# Side-chain requirements of a nanobody against an MmyB-like ligand-binding domain

The target site, on the ligand-binding domain of an MmyB-like transcription regulator, posed a mixed chemical problem. Its helices and loops present leucines, prolines and aromatic rings beside acidic and polar groups, so a binder must cover nonpolar surface without stranding hydrogen-bonding partners.

Target: MSDDERAYAFALSGYGVPLESPDESVTDGLRQLVEAMQPIPAYVRNTRFDILAWNPAIAELFVDYSQLAPHERNTLRLMFLYPPYRTLILNWEEMTRGLLAGFRAAMAQAPDKAPFLALVEDIAAHSEEFRQS

Starting nanobody: QVQLQESGGGLVQAGGSLRLSCAASGSSGSFNVMGWYRQAPGKQREFVAISANKIIRYAGSVKGRFTISRDNAKNTVYLQMNSLEPEDTAVYYCNVYRGIREYWGQGTQVTVSA

Co-folded model of the target and the binder:
């Protein structure tokens, strides 16, 4: 798999350039890196899977993140509460399972679990499928 | 206010063709995702086809017979339905998204006679 295909596969799987904590901010250097990856879809996410920065290529793939409110810019939330993802992402179940595992691991290691629990509560209020996972 | 106008439904004999259209109006924004669903009497609404920029998906039952296409300049999605069968009889609904906001058309009846 070429580097371009690998980066594209990561974007499609919902994996972005990770920050280590939910309160970590995106540096100018990291924004420039994501822009420079064009035409490869790329975004920056934190351990809660908030989408913090992105390039035009990822925004054009399924949903334009600029059209979402800040609390809606979350990969886990989109996987469960944005119906087109279920249809458009062929390996949705495998990808979602990986995202949930990563989320649980990050929450277990977090000194402050409140931001993670708030997201769980939000998605659970709107998705029976999420409540069972 | 987003409004969806569906057209192109009707009565057709088995083996025939129809082309459905759905034009979205009332918003200056573009629609990321446009698609078609259908509901036969006494059945649940089911997926038919979806278009998201470069990605197109079809239900297995229509693959090879139906083709989704779109004209982004007109905010319009089309469904070309060929080799129609009586089991394709349903109300066909246009479904579009702007961001995460979902919009549905009123539906257009397609009836395929044997």
């Amino acid at each position: 798999m070429s580097d371009d295909e690998r980066a594209y596969a990561f974007a499609l799987s919902g994996y972005g350039v990770p920050l280590e904590s939910p309160d970590e901010s995106v540096t100018d250097g990291l924004r420039q890196l994501v822009e420079a990856m064009q035409p490869i879809p790329a975004y920056v996410r934190n351990t809660r899977f908030d989408i913090l920065a992105w390039n035009p290529a990822i925004a054009e793939l399924f949903v334009d993140y600029s059209q979402l409110a800040p609390h809606e810019r979350n990969t886990l939330r989109l996987m469960f509460l944005y119906p087109p993802y279920r249809t458009l992402i062929l390996n949705w179940e495998e990808m979602t399972r990986g995202l949930l595992a990563g989320f649980r691991a990050a929450m277990a290691q977090a000194p402050d679990k409140a931001p993670f629990l708030a997201l769980v509560e939000d998605i659970a209020a709107h998705s029976e499928e999420f409540r069972q996972s | 206010q987003v409004q969806l106008q569906e057209s192109g439904g009707g009565l057709v004999q088995a083996g025939g063709s129809l082309r459905l259209s759905c034009a979205a109006s009332g918003s200056s924004g573009s629609f990321n995702v446009m698609g078609w669903y259908r509901q036969a009497p006494g059945k649940q609404r089911e997926f038919v086809a979806i278009s998201a920029n470069k990605i197109i998906r079809y239900a297995g039952s229509v693959k090879g017979r139906f083709t989704i296409s779109r004209d982004n300049a007109k905010n319009t999605v089309y469904l070309q339905m060929n080799s129609l069968e009586p089991e394709d009889t349903a109300v066909y609904y246009c479904n579009v998204y702007r961001g995460i906001r979902e919009y549905w058309g009123q539906g257009t009846q397609v009836t395929v006679s044997a």

All structures and binding outcomes were computed, not measured. Numbering is sequential along each chain rather than by an antibody scheme. Each variant was made from, and compared with, the running best.

## 1. I50M

Binder Ile50, in CDR2, packed against target Pro84 and Thr87. Following I50M, the complex was predicted to be more stable. Methionine kept both contacts and reached target Leu88, probably because its unbranched chain extends farther. This variant became the running best.

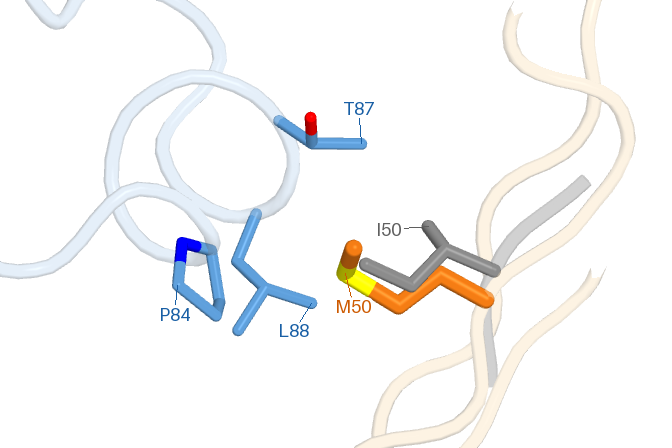
I50M beside target Pro84, Thr87 and Leu88, with the old side chain gray, the new one orange and target residues blue. Here and below, any dashes link polar atoms that lie close in one sampled model; a bond that most other predictions lack is treated as absent in the text.

## 2. A52I

Binder Ala52, in CDR2, touched target Leu88. For A52I, predicted binding was lower. Isoleucine retained that contact and binder Tyr97 gained target Pro83, but binder Met50 lost Leu88 and binder Ile55 lost target Phe62. The added bulk may have displaced its neighbours.

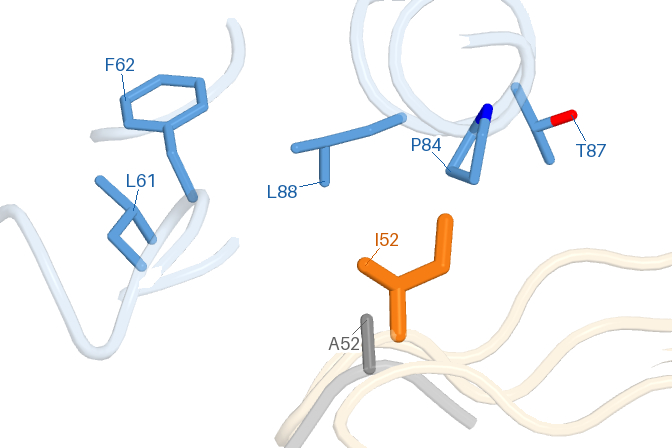
A52I with target Phe62, Pro84 and Leu88.

## 3. R57K

Binder Arg57, in CDR2, lay against target Thr87, Leu88 and Leu90 and hydrogen-bonded to the Leu88 backbone. In the models, R57K appeared neutral. Lysine kept only the Leu88 packing, while binder Asn32 gained target Phe62. A long, positive side chain may have sufficed, although arginine stayed in the running best.

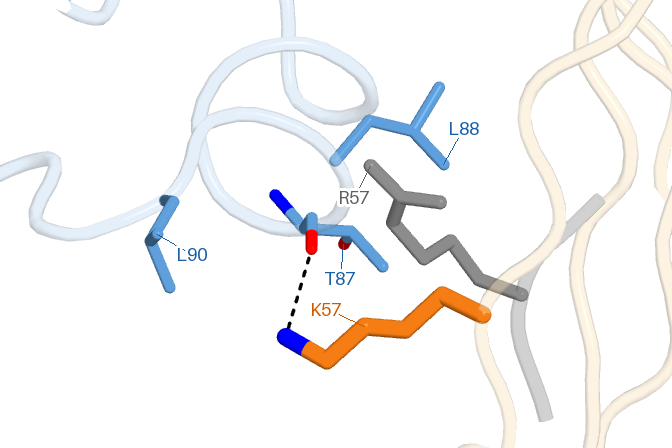
R57K with target Thr87, Leu88 and Leu90.

## 4. A52W

A52W replaced the binder methyl group resting on target Leu88 with an indole. The mutation was predicted to be strongly affinity-reducing. Tryptophan touched target Phe62, Tyr82, Pro84, Tyr85 and Leu88 and hydrogen-bonded to the Phe62 backbone. However, binder Ile55 lost Phe62, and the backbone bond from binder Gly99 switched from target Gln67 to Tyr82. As with isoleucine, crowding probably disturbed the surrounding fit.

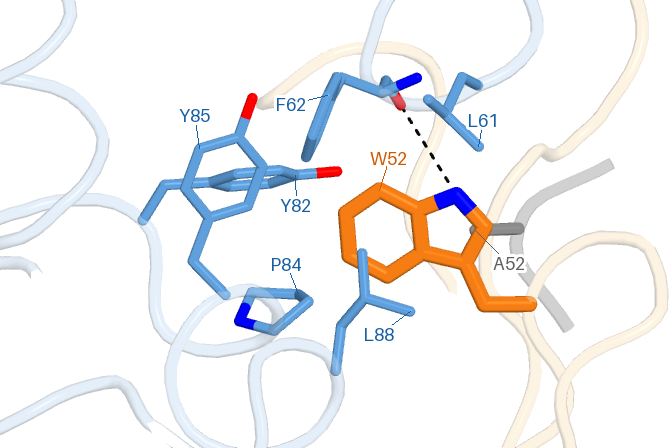
A52W with target Phe62, Tyr82, Pro84, Tyr85 and Leu88.

## 5. N32S

Binder Asn32, in CDR1, packed on target Val63 and hydrogen-bonded to target Tyr82. With N32S, the modelled complex was more stable. Serine preserved both interactions, and binder Arg57 formed a salt bridge with target Asp4. A subtle repositioning may have helped, since the local contacts did not explain the gain. N32S joined I50M in the running best.

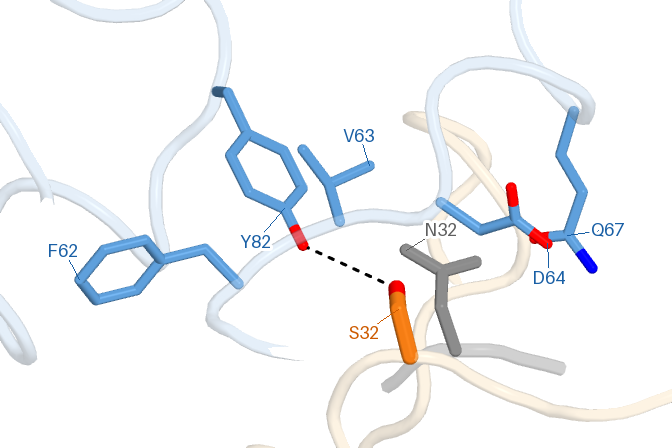
N32S with target Val63 and Tyr82.

## 6. R57S

Binder Arg57 now paired with target Asp4 while retaining its contacts along Thr87, Leu88 and Leu90. For R57S, computed binding was far lower. Serine only grazed Thr87 and Leu88, and binder Ala52 also lost Leu88. Removing both reach and charge probably accounted for the drop.

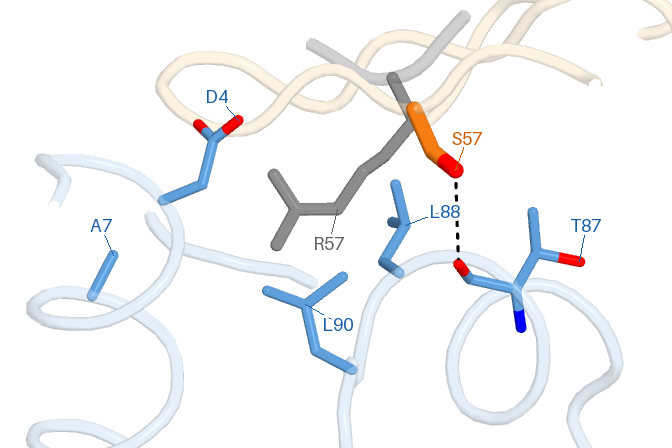
R57S with target Asp4, Thr87, Leu88 and Leu90.

## 7. R57Y

R57Y put an aromatic ring in place of the binder arginine spanning target Asp4 and the Leu88 region. The mutation appeared to compromise predicted binding severely. No reliable binding arrangement emerged, so new contacts could not be assigned. Size alone evidently did not replace a flexible cation.

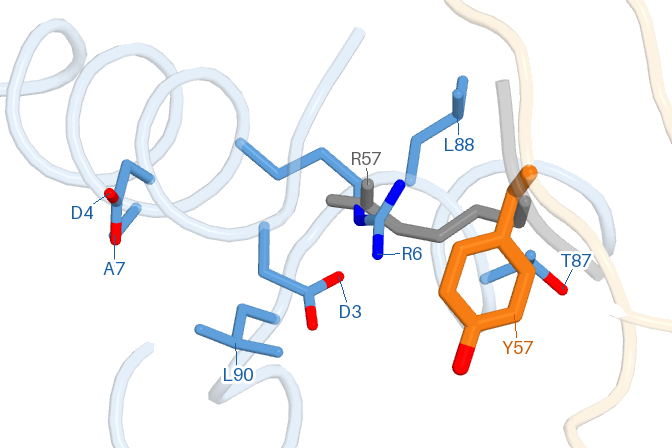
R57Y with target Asp4, Thr87, Leu88 and Leu90.

## 8. I100N

Binder Ile100, in CDR3, packed against target Leu68, Glu72 and Tyr82. I100N was predicted to be affinity-neutral. Asparagine kept Leu68, lost Tyr82 and hydrogen-bonded to Glu72, which also formed a salt bridge with binder Arg101. Binder Ser32 traded its Tyr82 bond for the target Asp64 backbone. Polar gains plausibly offset lost packing, and isoleucine was retained.

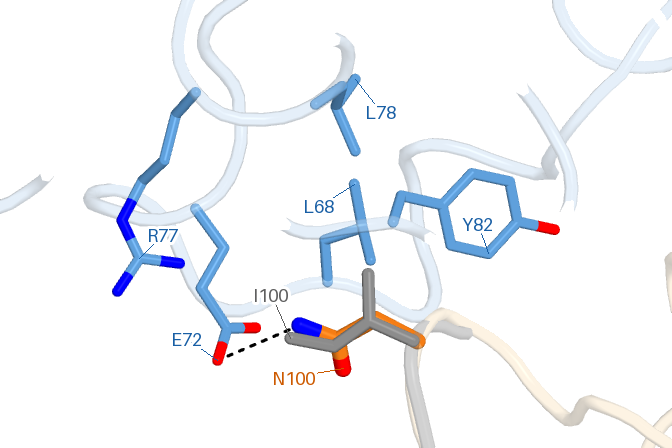
I100N with target Leu68, Glu72 and Tyr82.

## 9. S30D

Binder Ser30, in CDR1, hydrogen-bonded through its backbone to target Gln67. Following S30D, the complex was predicted to be less stable. That bond survived, but the salt bridge between binder Arg57 and target Asp4 disappeared. Negative charge may be unwelcome near this acidic surface, though the local contacts showed no clear cause.

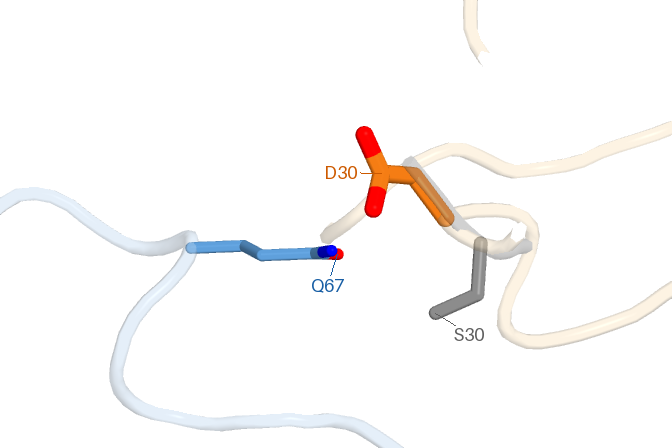
S30D with target Gln67.

## 10. G99E

Binder Gly99, in CDR3, also made a backbone hydrogen bond to target Gln67. For G99E, modelled binding was lower. Glutamate packed on target Val63 and Gln67 and bonded to target Tyr82 and the Asp64 backbone. Gln67 lost its bonds to the binder backbone at positions 30 and 99, binder Ser32 lost Tyr82, and binder Ile55 lost target Phe62. Fitting a side chain here probably disrupted the polar network.

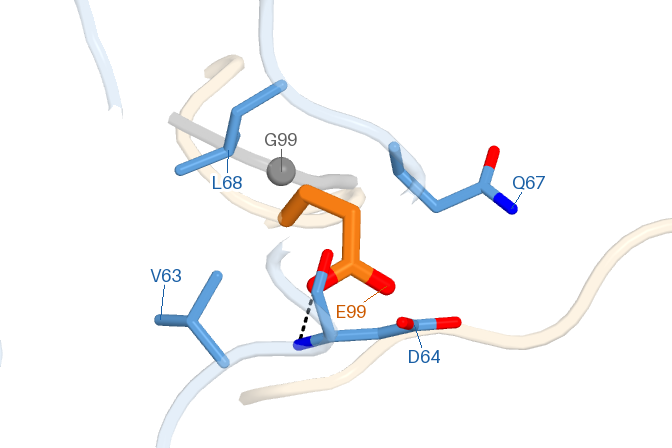
G99E with target Val63, Asp64 and Gln67.

## 11. R98E

Binder Arg98, in CDR3, rested against target Gln67. R98E appeared neutral in the predictions. Glutamate made only marginal contact with Gln67, suggesting that neither packing nor charge mattered much here. Arginine was kept.

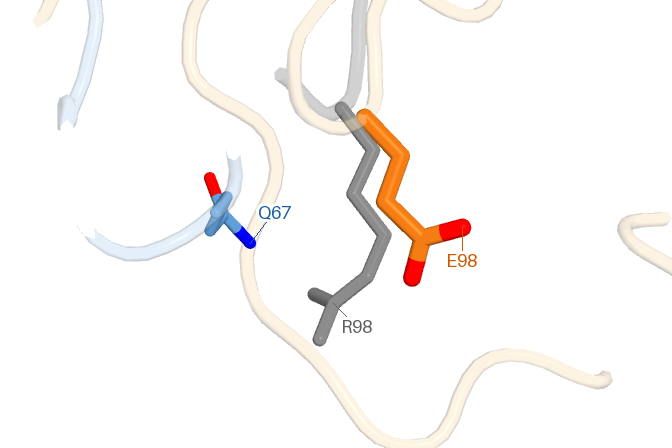
R98E with target Gln67.

## 12. S32M

Binder Ser32 touched target Val63 and hydrogen-bonded to target Tyr82. S32M was classed as neutral for predicted affinity. Methionine packed on target Val63, Gln67, Leu68 and Tyr82, and binder Asn53 and Lys54 gained target backbone bonds. Meanwhile, binder Ile55 lost target Leu88, binder Ile100 lost Tyr82, and the Asp4 salt bridge broke. These changes seemingly cancelled, and serine remained.

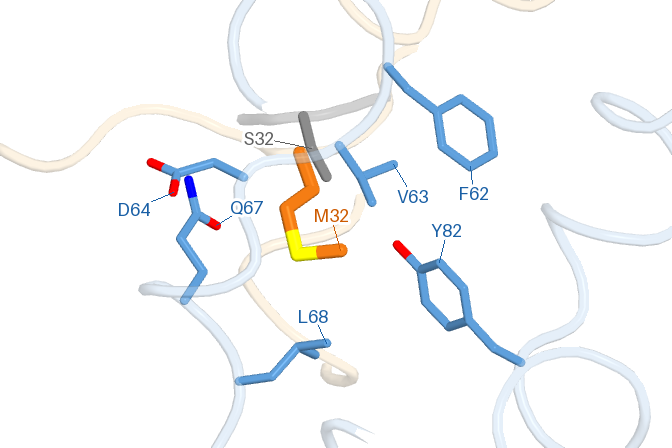
S32M with target Val63, Gln67, Leu68 and Tyr82.

## 13. R57V

R57V placed a short, branched group where binder Arg57 reached target Asp4, Thr87, Leu88 and Leu90. The resulting complex was predicted to be less stable. Valine touched only Thr87, again suggesting a need for length and positive charge.

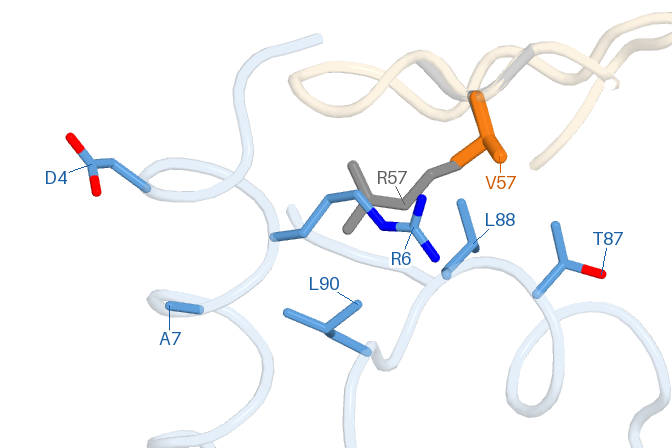
R57V with target Asp4, Thr87, Leu88 and Leu90.

## 14. I100Y

Binder Ile100 still lay against target Leu68, Glu72 and Tyr82. For I100Y, predicted binding was higher. Tyrosine kept these contacts, reached target Leu78 and Leu81, and hydrogen-bonded to target Arg77 and the Glu72 backbone. Binder Ser32 exchanged Tyr82 for bonds to target Gln67 and the Asp64 backbone, and binder Lys54 gained a backbone bond with target Glu60. Tyrosine probably suited this pocket by combining packing with hydrogen bonding, whereas asparagine had traded one for the other. I100Y entered the running best.

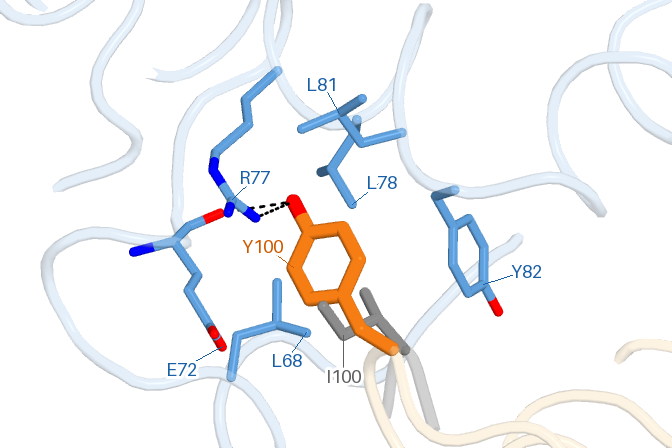
I100Y with target Leu68, Glu72, Arg77, Leu78, Leu81 and Tyr82.

## 15. N53H

Binder Asn53, in CDR2, packed against target Glu60. In the models, N53H appeared to leave binding unchanged. Histidine made the same contact, consistent with a tolerant position, and was not carried forward.

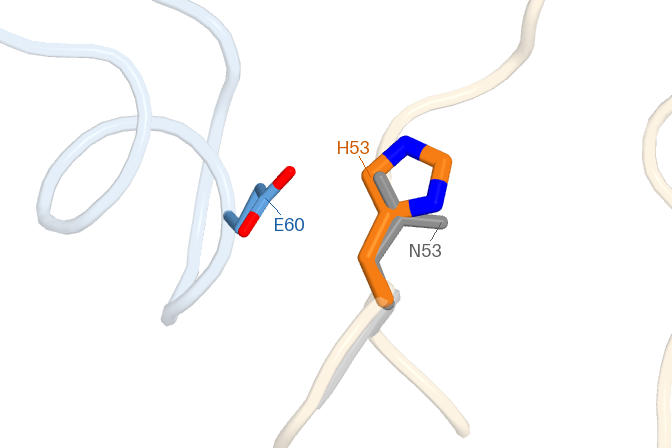
N53H with target Glu60.

## 16. G99P

G99P altered the binder glycine whose backbone bonded to target Gln67. It was predicted to be strongly affinity-reducing. Proline packed on target Val63, Gln67 and Leu68, but that bond was lost. Binder Ser30 and Ser32 also lost their Gln67 bonds, and Ser32 reverted from the target Asp64 backbone to Tyr82. Proline's rigidity and missing amide hydrogen probably compounded the cost of adding a side chain.

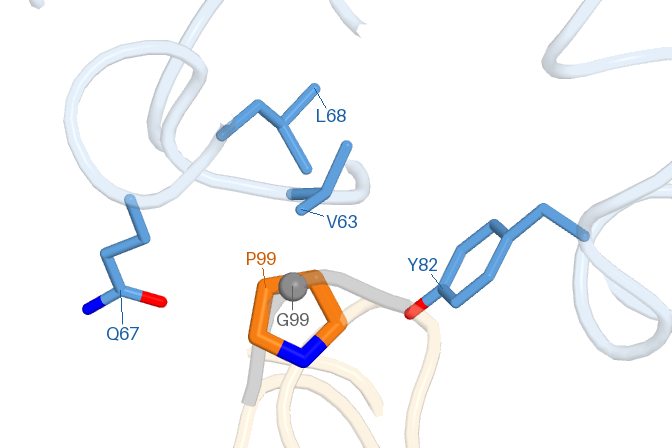
G99P with target Val63, Gln67, Leu68 and Tyr82.

## Best design and target preferences

The best design, N32S + I50M + I100Y, had a confidently modelled interface and was predicted to bind far better than the starting nanobody.

Final nanobody: QVQLQESGGGLVQAGGSLRLSCAASGSSGSFSVMGWYRQAPGKQREFVAMSANKIIRYAGSVKGRFTISRDNAKNTVYLQMNSLEPEDTAVYYCNVYRGYREYWGQGTQVTVSA

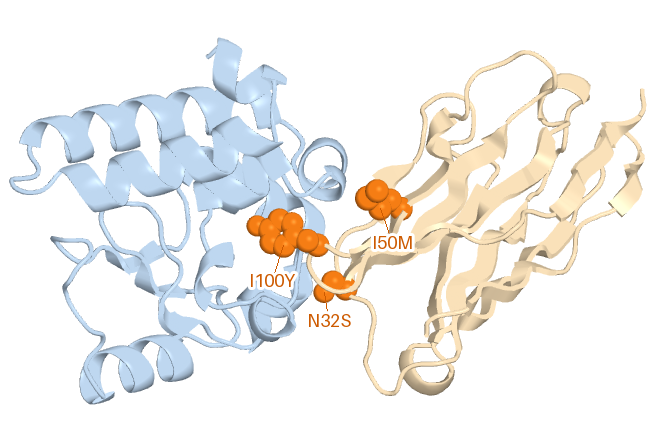
The final complex, with the target pale blue, the binder pale orange and side chains that differ from the start as orange spheres.

The predictions favored nonpolar coverage of target Pro84, Thr87 and Leu88, with methionine at binder position 50, a small alanine at 52, and support from binder Val33, Phe47, Ile55 and Tyr97. Binder position 57 called for a long cation near target Asp4 and Leu88, with lysine matching arginine in an earlier background. At binder position 100, tyrosine supplied both a ring for the target's leucines and a polar tip for hydrogen bonding.

Around target Gln67, the models favored glycine at binder position 99 and serine at 30 and 32, although methionine did about as well at 32. Binder positions 53 and 98 tolerated the substitutions tried. The predictions argued against bulk at 52, short or aromatic residues at 57, aspartate at 30, and glutamate or proline at 99, even when the new side chain touched more of the target.